# Sequence edits to a minibinder against the potassium binding protein Kbp

The site on bacterial Kbp addressed here poses a mixed chemical problem. It spans loops and helices, and it sets nonpolar side chains beside charged groups and exposed backbone. A binder has to cover the nonpolar surface while supplying partners for any polar groups that it shields from water.

Target sequence: MGLFSFIQDAGAKLFGSDDPAEVSAKIKSHLEEQLLGLHQLEADYHPETKTVILTGIAPDLPASEKAALAAGNVSGVKHVDNRLKLLVQVAAEAAARREAAEAEGGAPSAAENAEAAAATESRFHDVVKGDTLSAIAKQYYGDANQYNKIFEANKPMLTDPNKIYPGQKLRIPD

Starting design, a 79-residue minibinder: GDEEFARRFIEVNARNGDAEEVAEEYRERQERYGARRLREFLIRATRRYYRERGYSEEEIERHEGSVRSLIQLVEIILQ

Modelled complex:
Amino acid sequence: MGLFSFIQDAGAKLFGSDDPAEVSAKIKSHLEEQLLGLHQLEADYHPETKTVILTGIAPDLPASEKAALAAGNVSGVKHVDNRLKLLVQVAAEAAARREAAEAEGGAPSAAENAEAAAATESRFHDVVKGDTLSAIAKQYYGDANQYNKIFEANKPMLTDPNKIYPGQKLRIPD
Amino acid sequence: GDEEFARRFIEVNARNGDAEEVAEEYRERQERYGARRLREFLIRATRRYYRERGYSEEEIERHEGSVRSLIQLVEIILQ
């Protein structure tokens, strides 16, 4: 997954204090409200670096990317260190541990590793003043009419294709 | 009963609860009914649970997806 950077003063106003535990809890609740299918989710806010560390399990790469954006598009967050594992990775690790324990020295199957590696990361765009989803679609696809593709890729955090704001980071699907 | 288990499963999912909370009850029913029937039962129960509470079809689909993901995680734990 990896480190995401955000425009610190943009985004949802979820907290008004510098108490790391309160901020962490609010970010976690904010992510839970998005219904991304995350499990064992923890958010850990570090005020010195304004970084949220995400751990837990996401069902797939899009859900993991959306979780990072939901956490980072929050006022006061500068970075998201996304350590979410994907379900396929958790399954492969469990299978490898079970196989190694039973057969002493056994190796995980190459087919499982190949499937885990197939995910394709999205591109990301930082919204600037004057942007619309149509203009962004024109920029990335050459076709302003494809704005709904971007809208759908950022649901449910985006609720209206006309409501984006400067500093917001968006997923740009292929 | 099975309906009470389904409600408990749905509620654990909704509050981001630990998959271990429902793993043993899931295992017992998986052995009794098989994985396919159990998954179908839980998905139907999930959709009914949220429909009865006035959620839109789009919202129901997101909750269903979350429960499917929890089912996968529980099954991984039980392997």

All structures and binding effects described here are computed rather than measured.

The starting design meets the target mainly through its fourth helix. Along it, binder R62 and H63 lie against target L35, binder S69 and L70 engage target H39, and binder Q72, L73 and I76 reach a nonpolar patch formed by target I57, L87, V90 and A91. Each mutant is made from, and compared with, the running best. Edited positions always belong to the binder.

## 1. Positions 13 and 70

For N to Q at position 13 with L to S at position 70, computed binding is essentially unaltered. In helix 1, N13 only grazes target H39, whereas the longer Q13 hydrogen bonds to it. In helix 4, L70 rests against H39 and forms a backbone hydrogen bond with it, but S70 keeps only marginal contact. The gain and the loss may cancel. The starting design remains the running best.

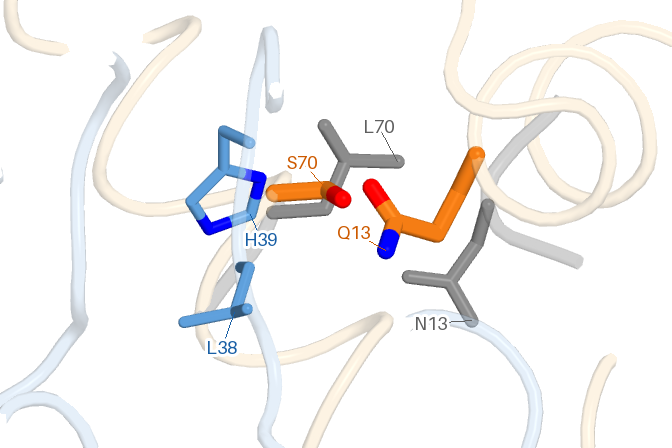
N to Q at position 13 and L to S at position 70 near target L38 and H39, with old side chains gray, new ones orange and target residues blue. The close-ups each come from a single predicted structure, whose polar contacts are dashed; some don't hold up in repeat predictions, and the text doesn't count them.

## 2. Positions 63 and 73

H to R at position 63 with L to Q at position 73 is expected to weaken binding severely. Before the edits, these helix 4 residues cover different areas: H63 lies on target L35, and L73 sits among target H39, I57 and L87. The mutant cannot be placed reliably on the target, so its contacts are unknown. A polar amide in that largely nonpolar pocket is a plausible cause, although the arginine may contribute. Neither edit is kept.

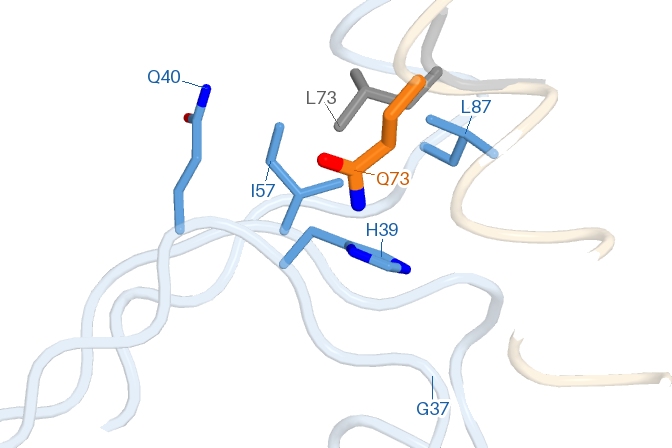
L to Q at position 73, shown with target H39, I57 and L87.

## 3. Position 30

Q to M at position 30 appears, in the model, to be neutral for binding. The position lies in helix 2, and neither side chain makes sustained contact with the target. The added nonpolar surface presumably has nothing on Kbp to cover. The running best is unchanged.

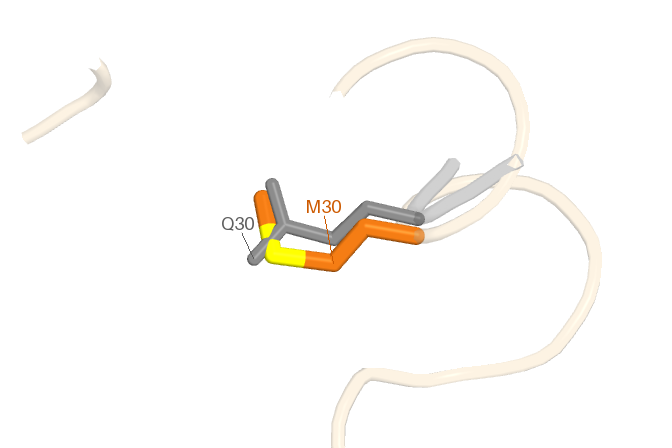
Q to M at position 30, with no target residue near enough to be drawn.

## 4. Positions 55 and 66

Following Y to K at position 55 and S to N at position 66, the binder is predicted to hold the target more tightly. Position 55, in a loop, has no lasting target contact in either form. In helix 4, S66 only brushes target G37 and H39, whereas N66 lies against target L35 and hydrogen bonds to the G37 backbone. Binder S69 also settles against G37.

Glycine leaves its backbone accessible, and asparagine seems to have the reach to use it. The contacts thus point to position 66, but the edits are not tested separately. Both are carried forward in the new running best.

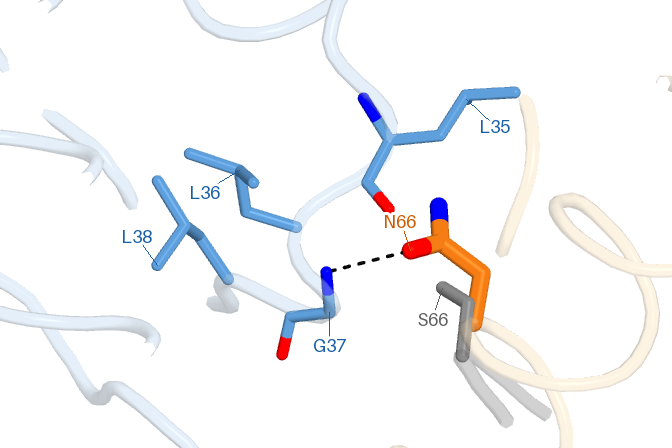
S to N at position 66 beside target L35, L36, G37 and L38.

## 5. Positions 73 and 76

With L to P at position 73 and I to E at position 76, predicted binding is much poorer. L73 contacts target H39, I57 and L87, and I76 covers target L87, V90 and A91. No dependable binding geometry emerges for the mutant. Proline lacks the backbone NH that a helix needs, and glutamate would bring a charge onto nonpolar surface, so either could be responsible. Both are discarded.

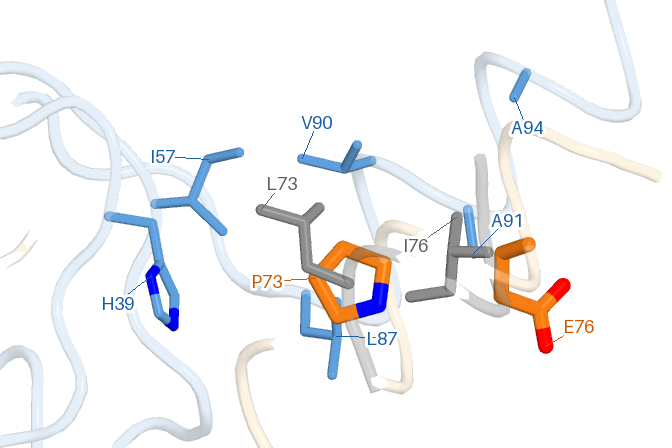
L to P at position 73 and I to E at position 76, with target H39, I57, L87, V90 and A91.

## 6. Positions 16 and 70

For N to E at position 16 with L to A at position 70, computed binding is weaker. The loop residue N16 hydrogen bonds to target E32 and to the backbone of target Q40 and L41. E16 touches E32 and target L38 but loses those bonds and places one negative charge near another. A70 retains little of leucine's contact with target H39, and binder S69 no longer rests on target G37. Repulsion and lost packing may both matter. The running best stays mutant 4.

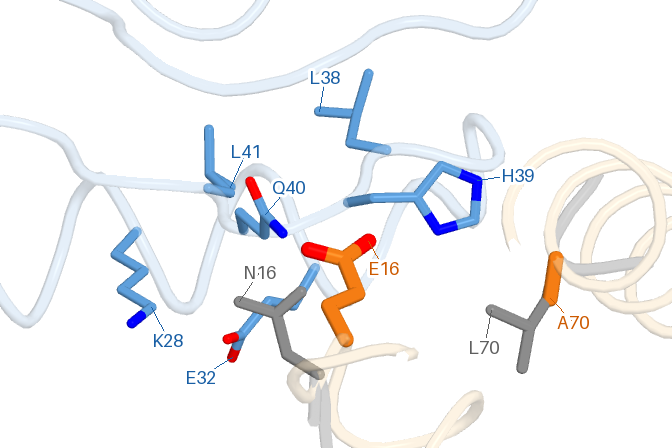
N to E at position 16 and L to A at position 70, with target E32, L38, H39, Q40 and L41.

## 7. Positions 66 and 69

N to S at position 66 with S to N at position 69 is expected to weaken binding greatly. In the running best, N66 and S69 both hydrogen bond to the target G37 backbone, and S69 also bonds to target H39. The mutant's placement is too uncertain to assign contacts. Serine at position 66 is compatible with a defined interface in the starting design, which casts suspicion on the larger side chain at position 69. The pair is rejected.

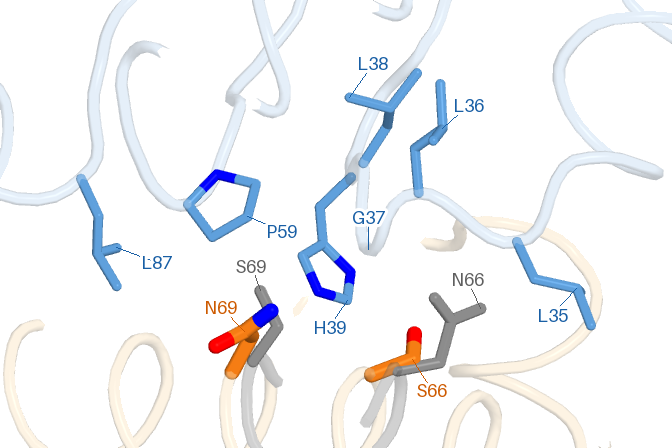
N to S at position 66 and S to N at position 69, with target L35, G37, H39 and P59.

## 8. Positions 19 and 69

A to L at position 19 with S to N at position 69 amounts to a large loss in modelled binding. L19, in helix 2, reaches target Q40, where alanine makes no regular contact. N69 touches target P59 but gives up serine's hydrogen bonds to target G37 and H39.

The effects spread along the interface. Binder N66 gains contact with G37 and a bond to the target L35 backbone, while binder N16 loses its bond to target E32 and binder R62 leaves target L35 and P156. Asparagine may be too large for the space serine occupies, although it is never tested alone. Neither edit is retained.

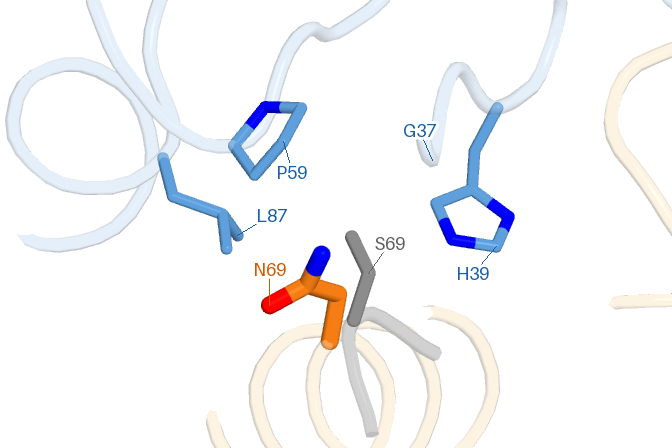
S to N at position 69, with target G37, H39 and P59.

## 9. Position 69

Following S to T at position 69, the binder is predicted to hold the target less tightly. T69 contacts target H39 and P59 but no longer hydrogen bonds to H39 or the target G37 backbone. New contacts of binder N66 with G37, and of binder Q79 with target R98, do not make up the difference.

Threonine keeps the hydroxyl and adds only a methyl group. Together with the asparagine mutants, this single edit suggests that position 69 needs a very small polar side chain to approach the loop closely. Serine is kept.

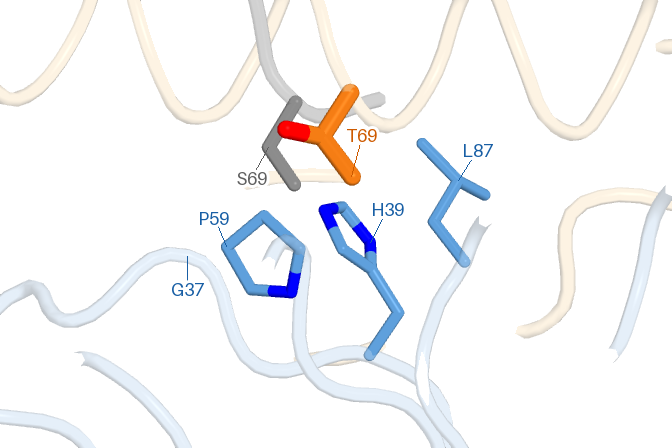
S to T at position 69, with target G37, H39 and P59.

## 10. Position 13

With N to D at position 13, predicted binding is better. N13 has only glancing contact with target H39, D13 has no persistent target contact, and binder N16 loses its hydrogen bond to target E32. The contacts do not explain the gain. The edit is carried forward, making this mutant the running best.

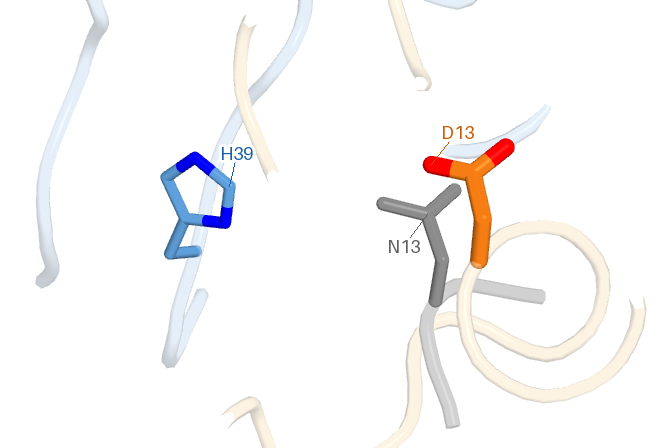
N to D at position 13, shown with target H39.

## 11. Positions 70 and 73

For L to F at position 70 with L to D at position 73, computed binding is far weaker, and the binder adopts a different pose. F70 still lies against target H39. L73 touches both H39 and target L87, but D73 touches only L87. A short, charged side chain is probably a poor match for this pocket, although the bulk of phenylalanine may also displace the helix. Both edits are dropped.

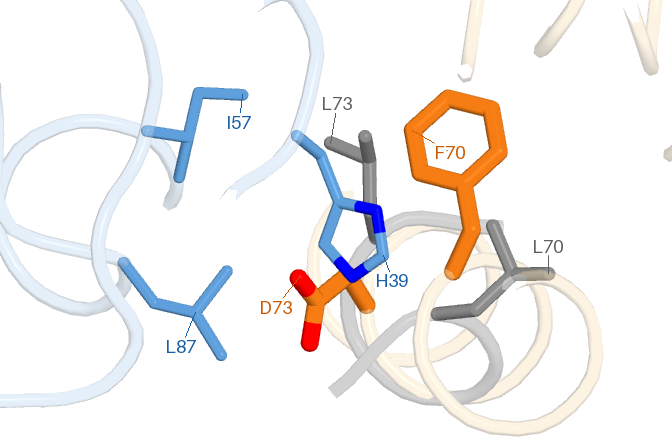
L to F at position 70 and L to D at position 73, with target H39, I57 and L87.

## 12. Positions 63 and 66

H to M at position 63 with N to Y at position 66 is expected to weaken binding sharply. M63 preserves histidine's contact with target L35. Y66 spreads over target L35, L36 and G37 but loses asparagine's hydrogen bond to the G37 backbone. Binder S69 also loses its hold on G37, and binder R62 leaves target P156, while binder N16 gains packing and a hydrogen bond at target L38. The aromatic ring may prop the helix away from the loop, though an effect of methionine cannot be excluded. Mutant 10 remains the running best.

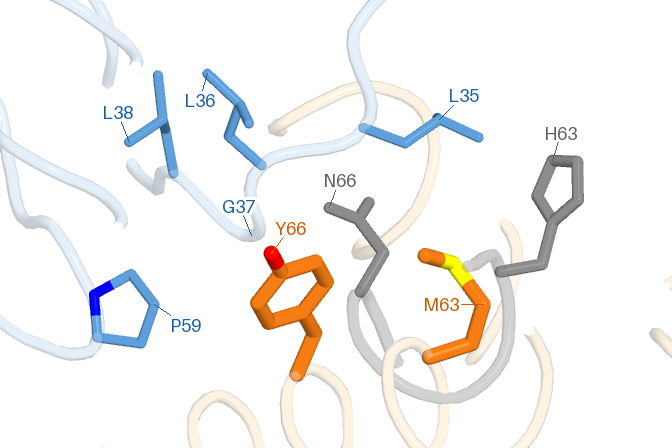
H to M at position 63 and N to Y at position 66, with target L35, L36 and G37.

## 13. Positions 62 and 73

R to L at position 62 with L to M at position 73 represents a gain in modelled binding. L62 contacts target L35 and P156, as arginine does, but without bringing a charge to these nonpolar residues. M73 keeps the contacts with target H39 and L87 and also reaches target I57, which L73 touches in earlier designs but not in the running best.

Methionine is flexible and, unlike glutamine or aspartate, nonpolar, so it may fit this pocket well. The share of each edit is unknown. Both enter the new running best.

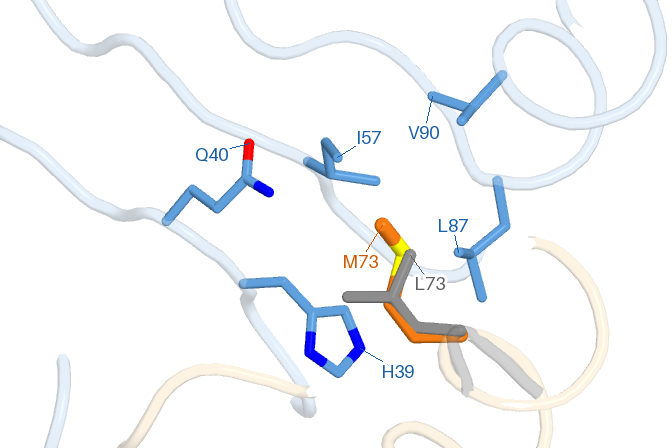
L to M at position 73 among target H39, I57, L87 and V90.

## 14. Positions 70 and 72

Following L to I at position 70 and Q to R at position 72, the binder is predicted to hold the target much less tightly. I70 scarcely meets target H39, against which leucine packs. R72 touches target L87, as glutamine does, and binder Q79 loses the backbone hydrogen bond it now makes to target R98. Branching close to the backbone may keep isoleucine from reaching H39, and arginine adds a charge beside a nonpolar residue. Neither edit is adopted.

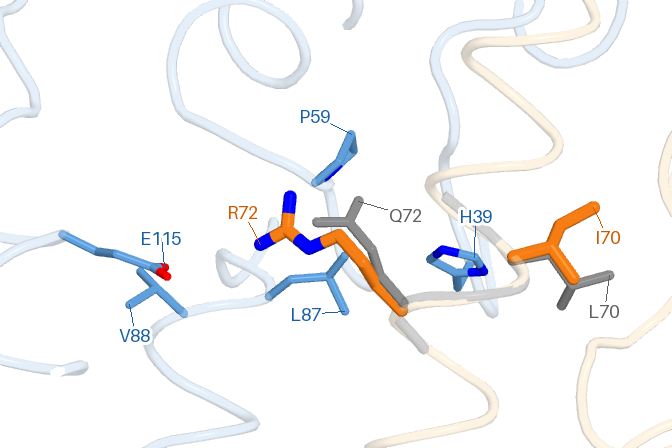
L to I at position 70 and Q to R at position 72, with target H39, P59 and L87.

## 15. Positions 58 and 72

With E to Y at position 58 and Q to Y at position 72, predicted binding is poorer. E58, in helix 4, forms a salt bridge with target K155, and Y58 replaces it with packing alone. Y72 contacts target L87 without finding a new partner, and the bond from binder Q79 to target R98 is again lost. The missing charge pair is a reasonable explanation, but both mutants that enlarge position 72 also fare worse. The running best is unchanged.

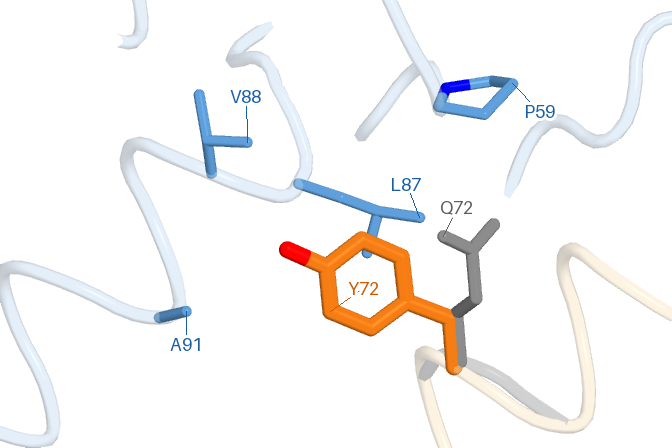
Q to Y at position 72, with target P59, L87, V88 and A91.

## Final design

The best design overall is mutant 13: GDEEFARRFIEVDARNGDAEEVAEEYRERQERYGARRLREFLIRATRRYYRERGKSEEEIELHEGNVRSLIQMVEIILQ

It carries N to D at position 13, Y to K at position 55, R to L at position 62, S to N at position 66 and L to M at position 73. Its interface is modelled with confidence, and its predicted binding is far stronger than that of the starting design.

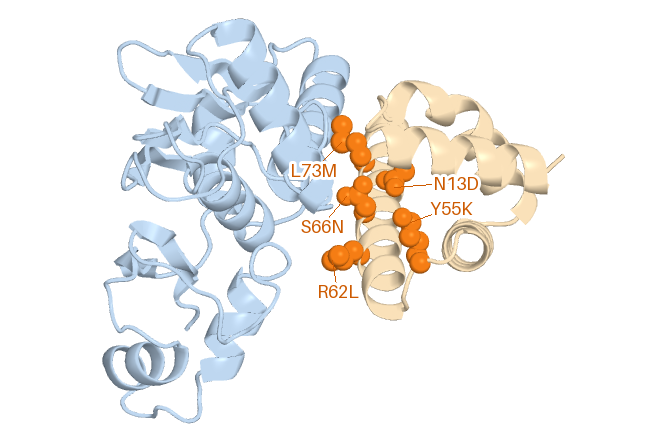
The final complex, with the target pale blue, the binder pale orange and the side chains that differ from the start as orange spheres.

## What the target wants from a binder

The predictions favor a helix that presents compact polar side chains to the target loop around G37, with nonpolar ones on either side. Binder N66 and S69 hydrogen bond to the G37 backbone, and S69 also bonds to target H39. The serine is the best-supported requirement, since even threonine is computed to weaken binding.

On one side, binder L62 and H63 cover target L35, with L62 extending to target P156. On the other, binder L70 rests on target H39, binder M73 fills the space among target H39, I57 and L87, and binder Q72 and I76 continue over L87, with I76 reaching target A91. At the edges, the favored design pairs binder E58 with target K155, sets a neutral N16 beside target E32 and bonds the backbone of Q79 to target R98. It also has aspartate at position 13, for reasons the contacts leave open.

The predictions argue against anything larger than serine at position 69. With less certainty, because the evidence comes from paired edits, they also disfavor an aromatic ring at position 66, polar residues or proline at position 73, a charge at position 76, larger residues at position 72, an acid beside target E32 and loss of the salt bridge to target K155.